# Antibody Fv mutations against the transcriptional regulator WhiB

The target was WhiB, a small actinobacterial transcriptional regulator. The site was a mostly helical surface with a short adjoining loop, presenting hydrophobic, acidic and basic side chains.

Target sequence: MLDSWRARAACQNVDPDLFFPVGTGAPALIQADEAKEICRGCPVREECLRWAMDDSRQVTGVWGGLREDERRALKRRDRRRADRAN

Starting Fv: VH: QVQLVQSGAEVKKPGASVKVSCKGSGYTFTDSYMHWVRQAPGQRLEWIGEIHPRDRATYYNQKFKGRVTLTVDISASTAYMELSSLRSEDTAVYYCARLNTGIEFSYFFDVWGQGTLVTVSS VL: DVVMTQSPLSLPVTPGEPASISCRSSQSVTKSGGNSYLNWYLQKPGQSPQLLIYGASNRASGVPDRFSGSGSGTDFTLKISRVEAEDVGVYYCMQSLQHPYTFGQGTKVEIK

Binder residues are marked HC (heavy chain) or LC (light chain) and numbered sequentially along each chain, while unmarked residues belong to WhiB. The structures and binding outcomes were all predictions, with no experimental measurements behind them. Each mutant was built from the best design so far, the incumbent, and compared with it.

## HC Y59K

HC Y59, in CDR-H2, rested against G25 in the target's loop. Under HC Y59K, predicted affinity went down. The mutant could not be placed reliably, but a flexible, charged lysine was probably a poor substitute for a flat ring lying on exposed backbone.

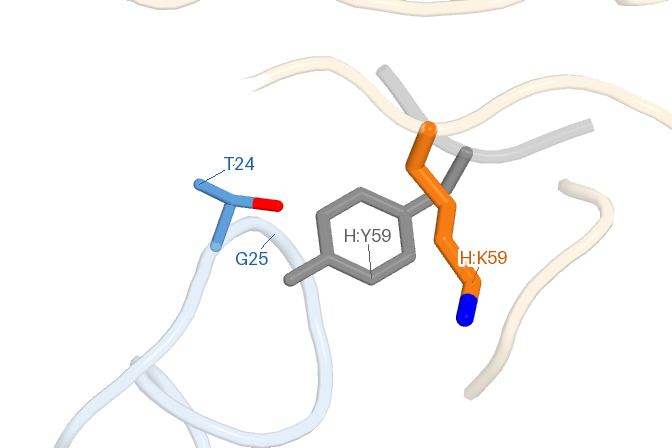
HC Y59K near target T24 and G25, with the old side chain in gray, the new one in orange and target residues in blue. Throughout, dashed lines are the polar contacts of just the one model drawn; the text goes by what most predictions agree on, which may be fewer bonds.

## HC E50V and HC Y107M

HC E50, in CDR-H2, only grazed G25 and A26. HC Y107, in CDR-H3, lay against L29, I30 and D33 and hydrogen-bonded to D33 and the L29 backbone. With valine and methionine in their respective places, the modelled interaction was strongly disfavoured. No dependable pose emerged, and the pairing left it unclear which mutation was responsible.

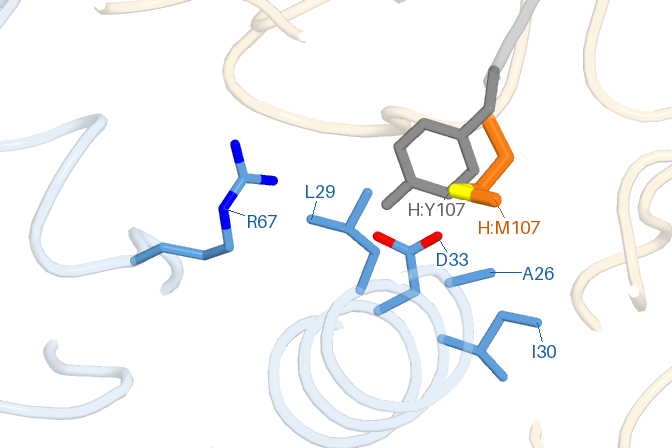
HC Y107M with target A26, L29, I30, D33 and R67.

## HC Y107F

This mutation kept the ring that met L29, I30 and D33 and removed only the hydroxyl. Predicted binding dropped sharply. The new geometry was uncertain, but so large a loss from so small a change suggested that the tyrosine's hydrogen bonding mattered a great deal.

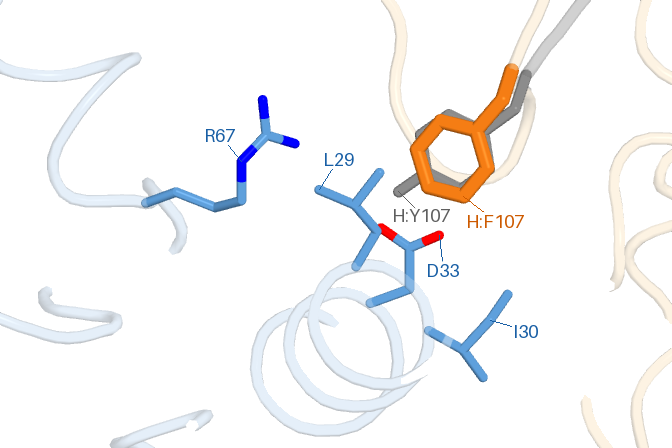
HC Y107F with target L29, I30, D33 and R67.

## LC L97A

LC L97, in CDR-L3, made hydrophobic contact with I30. With alanine there, computed affinity went down. The complex was too uncertain to read, though a methyl group would plausibly fall short of I30.

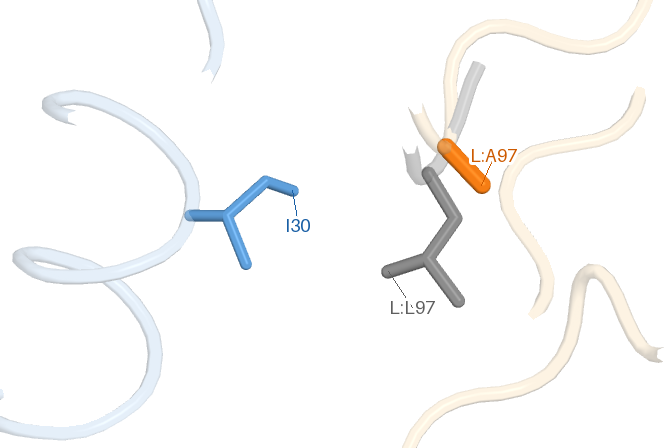
LC L97A beside target I30.

## HC H52N

HC H52, in CDR-H2, had no consistent contact with WhiB. Under HC H52N, the predicted interaction was essentially unaffected. Asparagine found no lasting partner either, which probably explained the indifference. The incumbent kept its histidine.

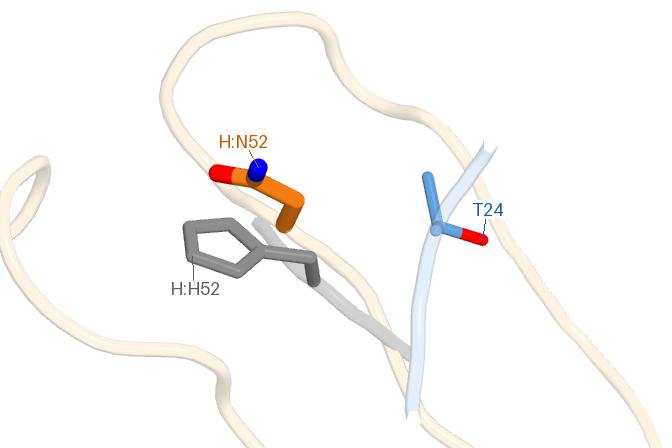
HC H52N near target T24.

## HC F105W

HC F105, in CDR-H3, lay along the helix face formed by D33, K36, E37 and R40. Given tryptophan there, modelled binding dropped. No trustworthy pose was available, but the larger ring may have fitted that surface less well.

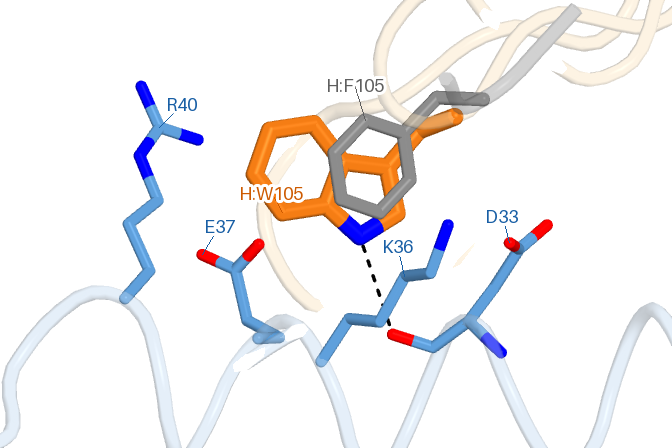
HC F105W with target D33, K36, E37 and R40.

## LC K31G

LC K31, in CDR-L1, leaned on E34 and formed a salt bridge with it. Under LC K31G, predicted affinity fell. The mutant's contacts were unresolved, but glycine cannot supply that charge pairing and may also have loosened the loop.

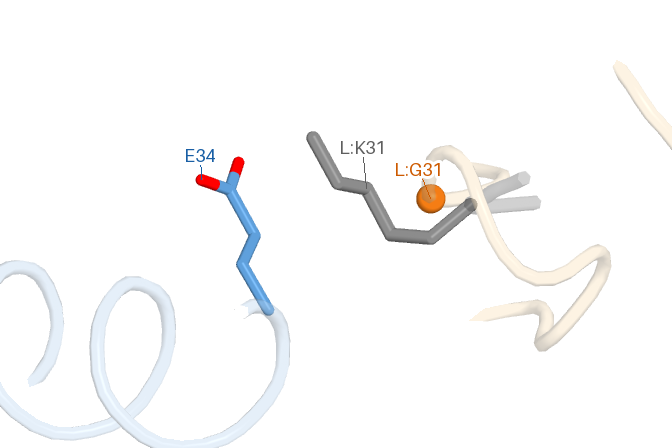
LC K31G beside target E34.

## LC Y37M

LC Y37, also in CDR-L1, sat against I30 and hydrogen-bonded to D33. In the methionine mutant, the computed interaction was heavily disfavoured. The Fv had no clear placement, and the likely cause was the loss of the ring, the hydroxyl or both.

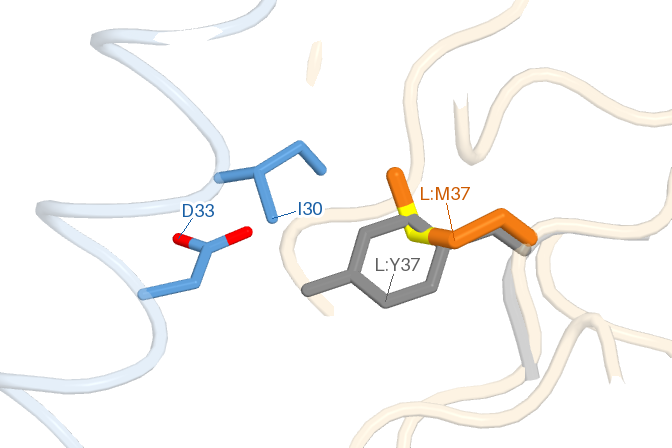
LC Y37M laid onto the incumbent's pose, with target I30 and D33.

## HC H52F and LC L97I

HC H52 lacked a regular partner, while LC L97 touched I30. Given phenylalanine and isoleucine respectively, predicted binding stayed about level. HC F52 just brushed T24, and LC I97 made only glancing contact with A26 and I30. Both mutations may have been neutral, or a gain may have cancelled a loss. Neither was kept.

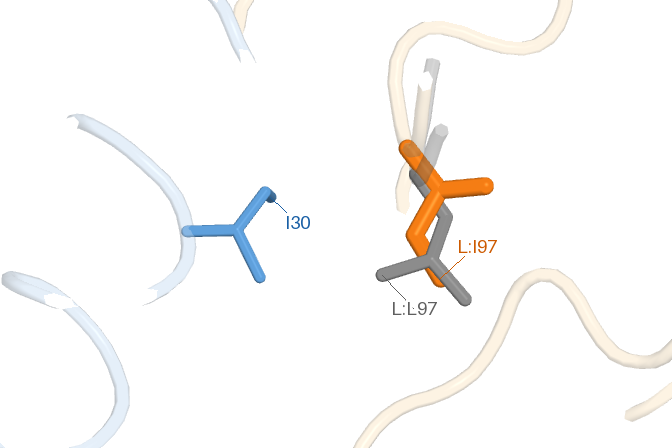
LC L97I beside target I30.

## LC N35D

LC N35, in CDR-L1, hydrogen-bonded to E37. Under LC N35D, modelled affinity went down steeply. There was no reliable structure to inspect, but repulsion was a reasonable inference, since an amide that could donate a hydrogen bond had become a carboxylate facing a glutamate.

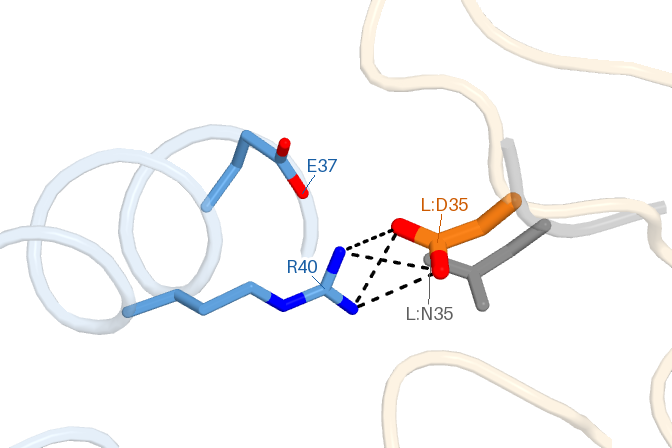
LC N35D with target E37 and R40.

## LC G33K and LC Y37F

In CDR-L1, LC G33 scarcely reached E37, whereas LC Y37 contacted I30 and hydrogen-bonded to D33. With lysine and phenylalanine in their places, the predicted interaction was disfavoured. The pose was uncertain. Losing the hydroxyl that engaged D33 was a plausible cause, though this mutant could not separate the mutations.

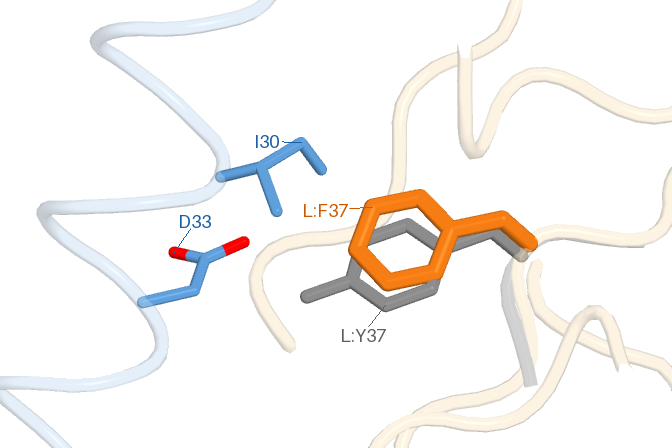
LC Y37F, with the mutant laid onto the incumbent's pose beside target I30 and D33.

## HC T30I and HC H52F

Neither HC T30, in CDR-H1, nor HC H52 held a persistent contact with WhiB. Given HC T30I and HC H52F together, computed binding rose, and this mutant became the incumbent.

HC F52 settled against T24, HC I30 still had no stable partner, and neighbouring HC D31 gained a salt bridge to R72. Added packing and a small shift in CDR-H1 may both have helped. Neither mutation could take sole credit, since HC T30I was never tried alone and HC H52F had brought no net gain alongside LC L97I.

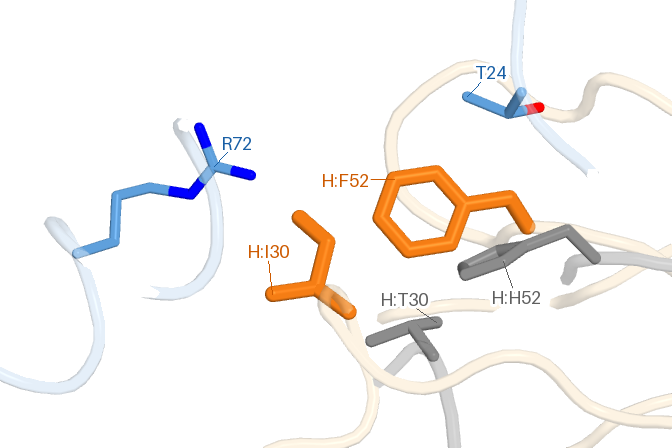
HC H52F and HC T30I with target T24 and R72.

## LC Y37F

Made alone on the new incumbent, this mutation kept the ring that met I30 and removed the hydroxyl that bonded to D33. Predicted affinity went down sharply. Although no pose could be trusted, the result pointed to the hydroxyl and fitted the loss with methionine. The penalty had been milder alongside LC G33K, but the heavy chain also differed then, so a rescue by lysine remained speculative.

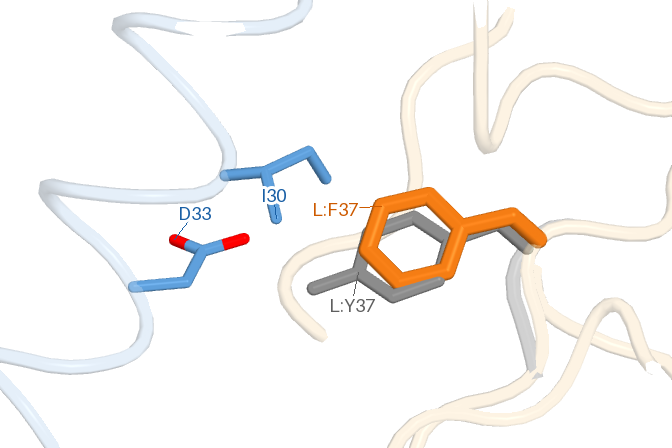
LC Y37F laid onto the incumbent's pose, with target I30 and D33.

## HC Y107Q

HC Y107 combined packing against L29, I30 and D33 with hydrogen bonds to D33 and the L29 backbone. With glutamine there, the modelled interaction was strongly disfavoured, and no convincing complex emerged. Glutamine offered polarity without a ring, and phenylalanine had offered the reverse, so the position seemed to need both.

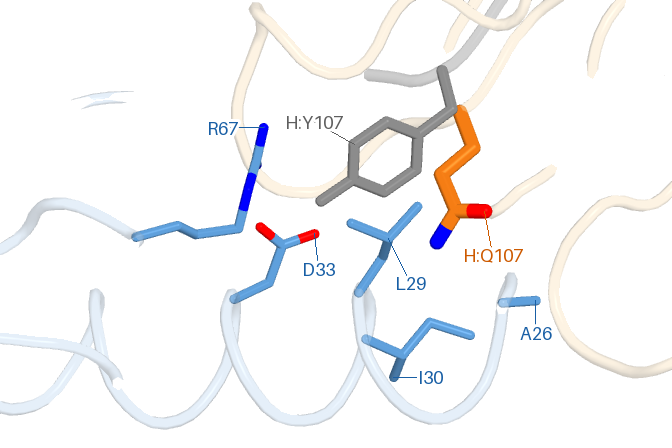
HC Y107Q with target A26, L29, I30, D33 and R67.

## LC Y101F

LC Y101, in CDR-L3, rested on A26 in the incumbent. Given LC Y101F, predicted binding dropped. Phenylalanine rested on A26 too, so the contacts did not explain the loss.

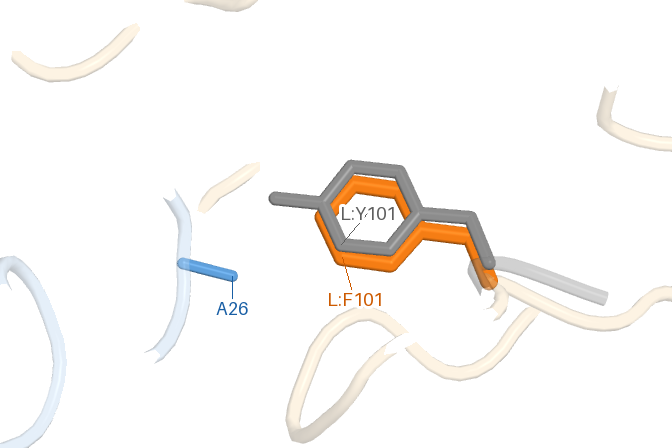
LC Y101F beside target A26.

## HC D31W

HC D31, in CDR-H1, formed salt bridges with R72 and R76. Under HC D31W, computed affinity fell a long way. The mutant's placement was unclear, but tryptophan presumably gave up the attraction to these arginines and may have crowded them as well.

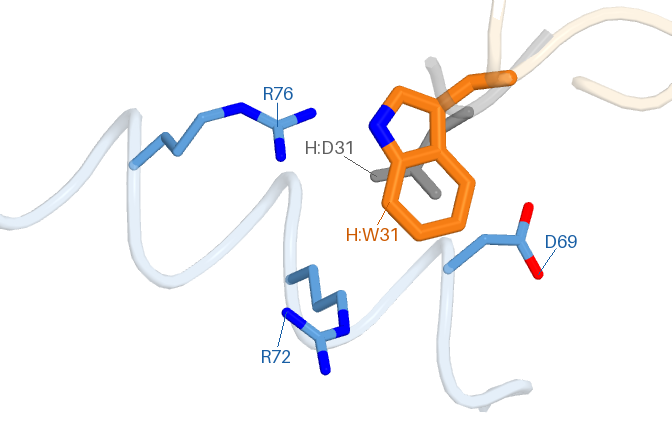
HC D31W with target D69, R72 and R76.

## HC R54D

HC R54, in CDR-H2, pressed against R72, putting positive charges side by side. With aspartate there, the predicted interaction was favoured, and the mutation was carried forward.

HC D54 formed salt bridges with R72 and R76, so turning repulsion into attraction was the likely benefit. Other contacts shifted too. HC T28 gained a hydrogen bond to R80, HC I30 met R76, and HC D31 touched A73 while giving up its bridge to R72. HC T101 lost its contact with L29 and its backbone hydrogen bond to R67.

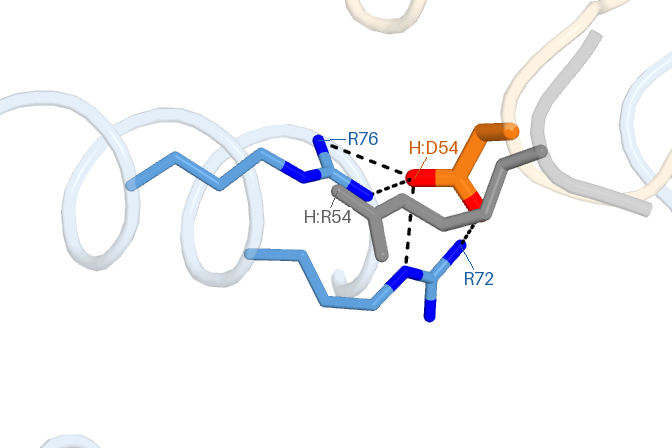
HC R54D with target R72 and R76, the previous binder laid onto the new pose.

## LC N35Y

This mutation put a tyrosine where LC N35 had hydrogen-bonded to E37. Modelled binding rose greatly, and the mutant became the incumbent.

LC Y35 only skimmed E37, so its own contacts did not explain the gain. Across the interface, HC Y33 gained packing against G25 and hydrogen bonds to T24 and the G25 backbone, while losing its bond to the T24 backbone. The contacts of HC T28 with R80 and HC D31 with A73 also disappeared. The larger side chain may have nudged the Fv into a better seat on the target's loop.

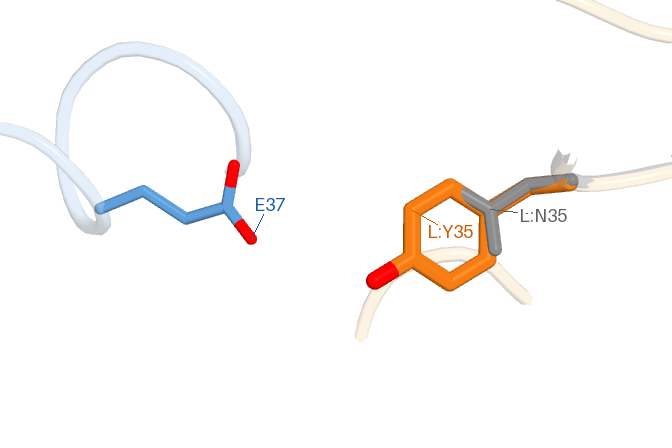
LC N35Y with target E37, the previous binder laid onto the new pose.

## The best design

The overall best carried HC T30I, HC H52F, HC R54D and LC N35Y. It was predicted to bind far better than the starting Fv, and its interface was modelled with confidence.

Final Fv: VH: QVQLVQSGAEVKKPGASVKVSCKGSGYTFIDSYMHWVRQAPGQRLEWIGEIFPDDRATYYNQKFKGRVTLTVDISASTAYMELSSLRSEDTAVYYCARLNTGIEFSYFFDVWGQGTLVTVSS VL: DVVMTQSPLSLPVTPGEPASISCRSSQSVTKSGGYSYLNWYLQKPGQSPQLLIYGASNRASGVPDRFSGSGSGTDFTLKISRVEAEDVGVYYCMQSLQHPYTFGQGTKVEIK

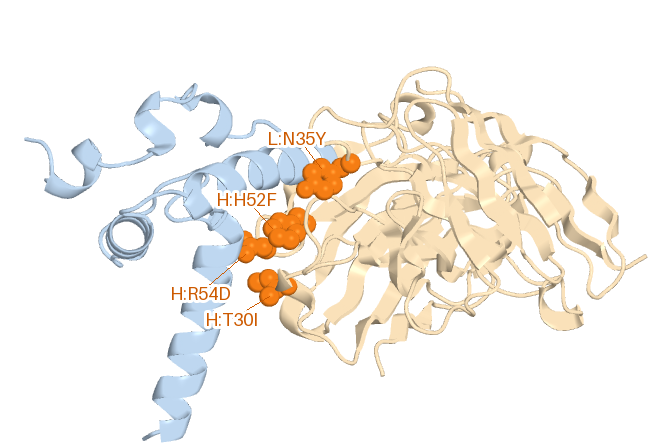
The whole final complex, with WhiB in pale blue, the Fv in pale orange and the side chains that differ from the start as orange spheres.

## What WhiB wants from a binder

At the centre of the site, around I30 and D33, the predictions favoured tyrosine at HC 107 and LC 37. Even phenylalanine was very costly at either position. In the final model both rings met I30, though only HC Y107 still hydrogen-bonded to D33.

On either side, they favoured complementary charges: aspartates at HC 31 and HC 54 for the basic R72 and R76 patch, and lysine at LC 31 for E34. Near E37, tyrosine at LC 35 did much better than asparagine, perhaps indirectly. Hydrophobic HC I30 and HC F52 helped as a pair and ended up against R76 and D69 respectively.

Around T24 to P27, the models preferred keeping the tyrosines at HC 59 and LC 101, the latter hydrogen-bonding to the A26 backbone in the final complex. They also favoured phenylalanine at HC 105 and a hydrophobic side chain larger than alanine at LC 97. HC Y33 held the target's loop and HC E104 formed salt bridges with K36 and R40, but neither was tested by mutation.

The predictions argued against stripping hydroxyls from the interface tyrosines, placing an acid near E37 or a base near R72, and putting tryptophan at HC 31 or HC 105.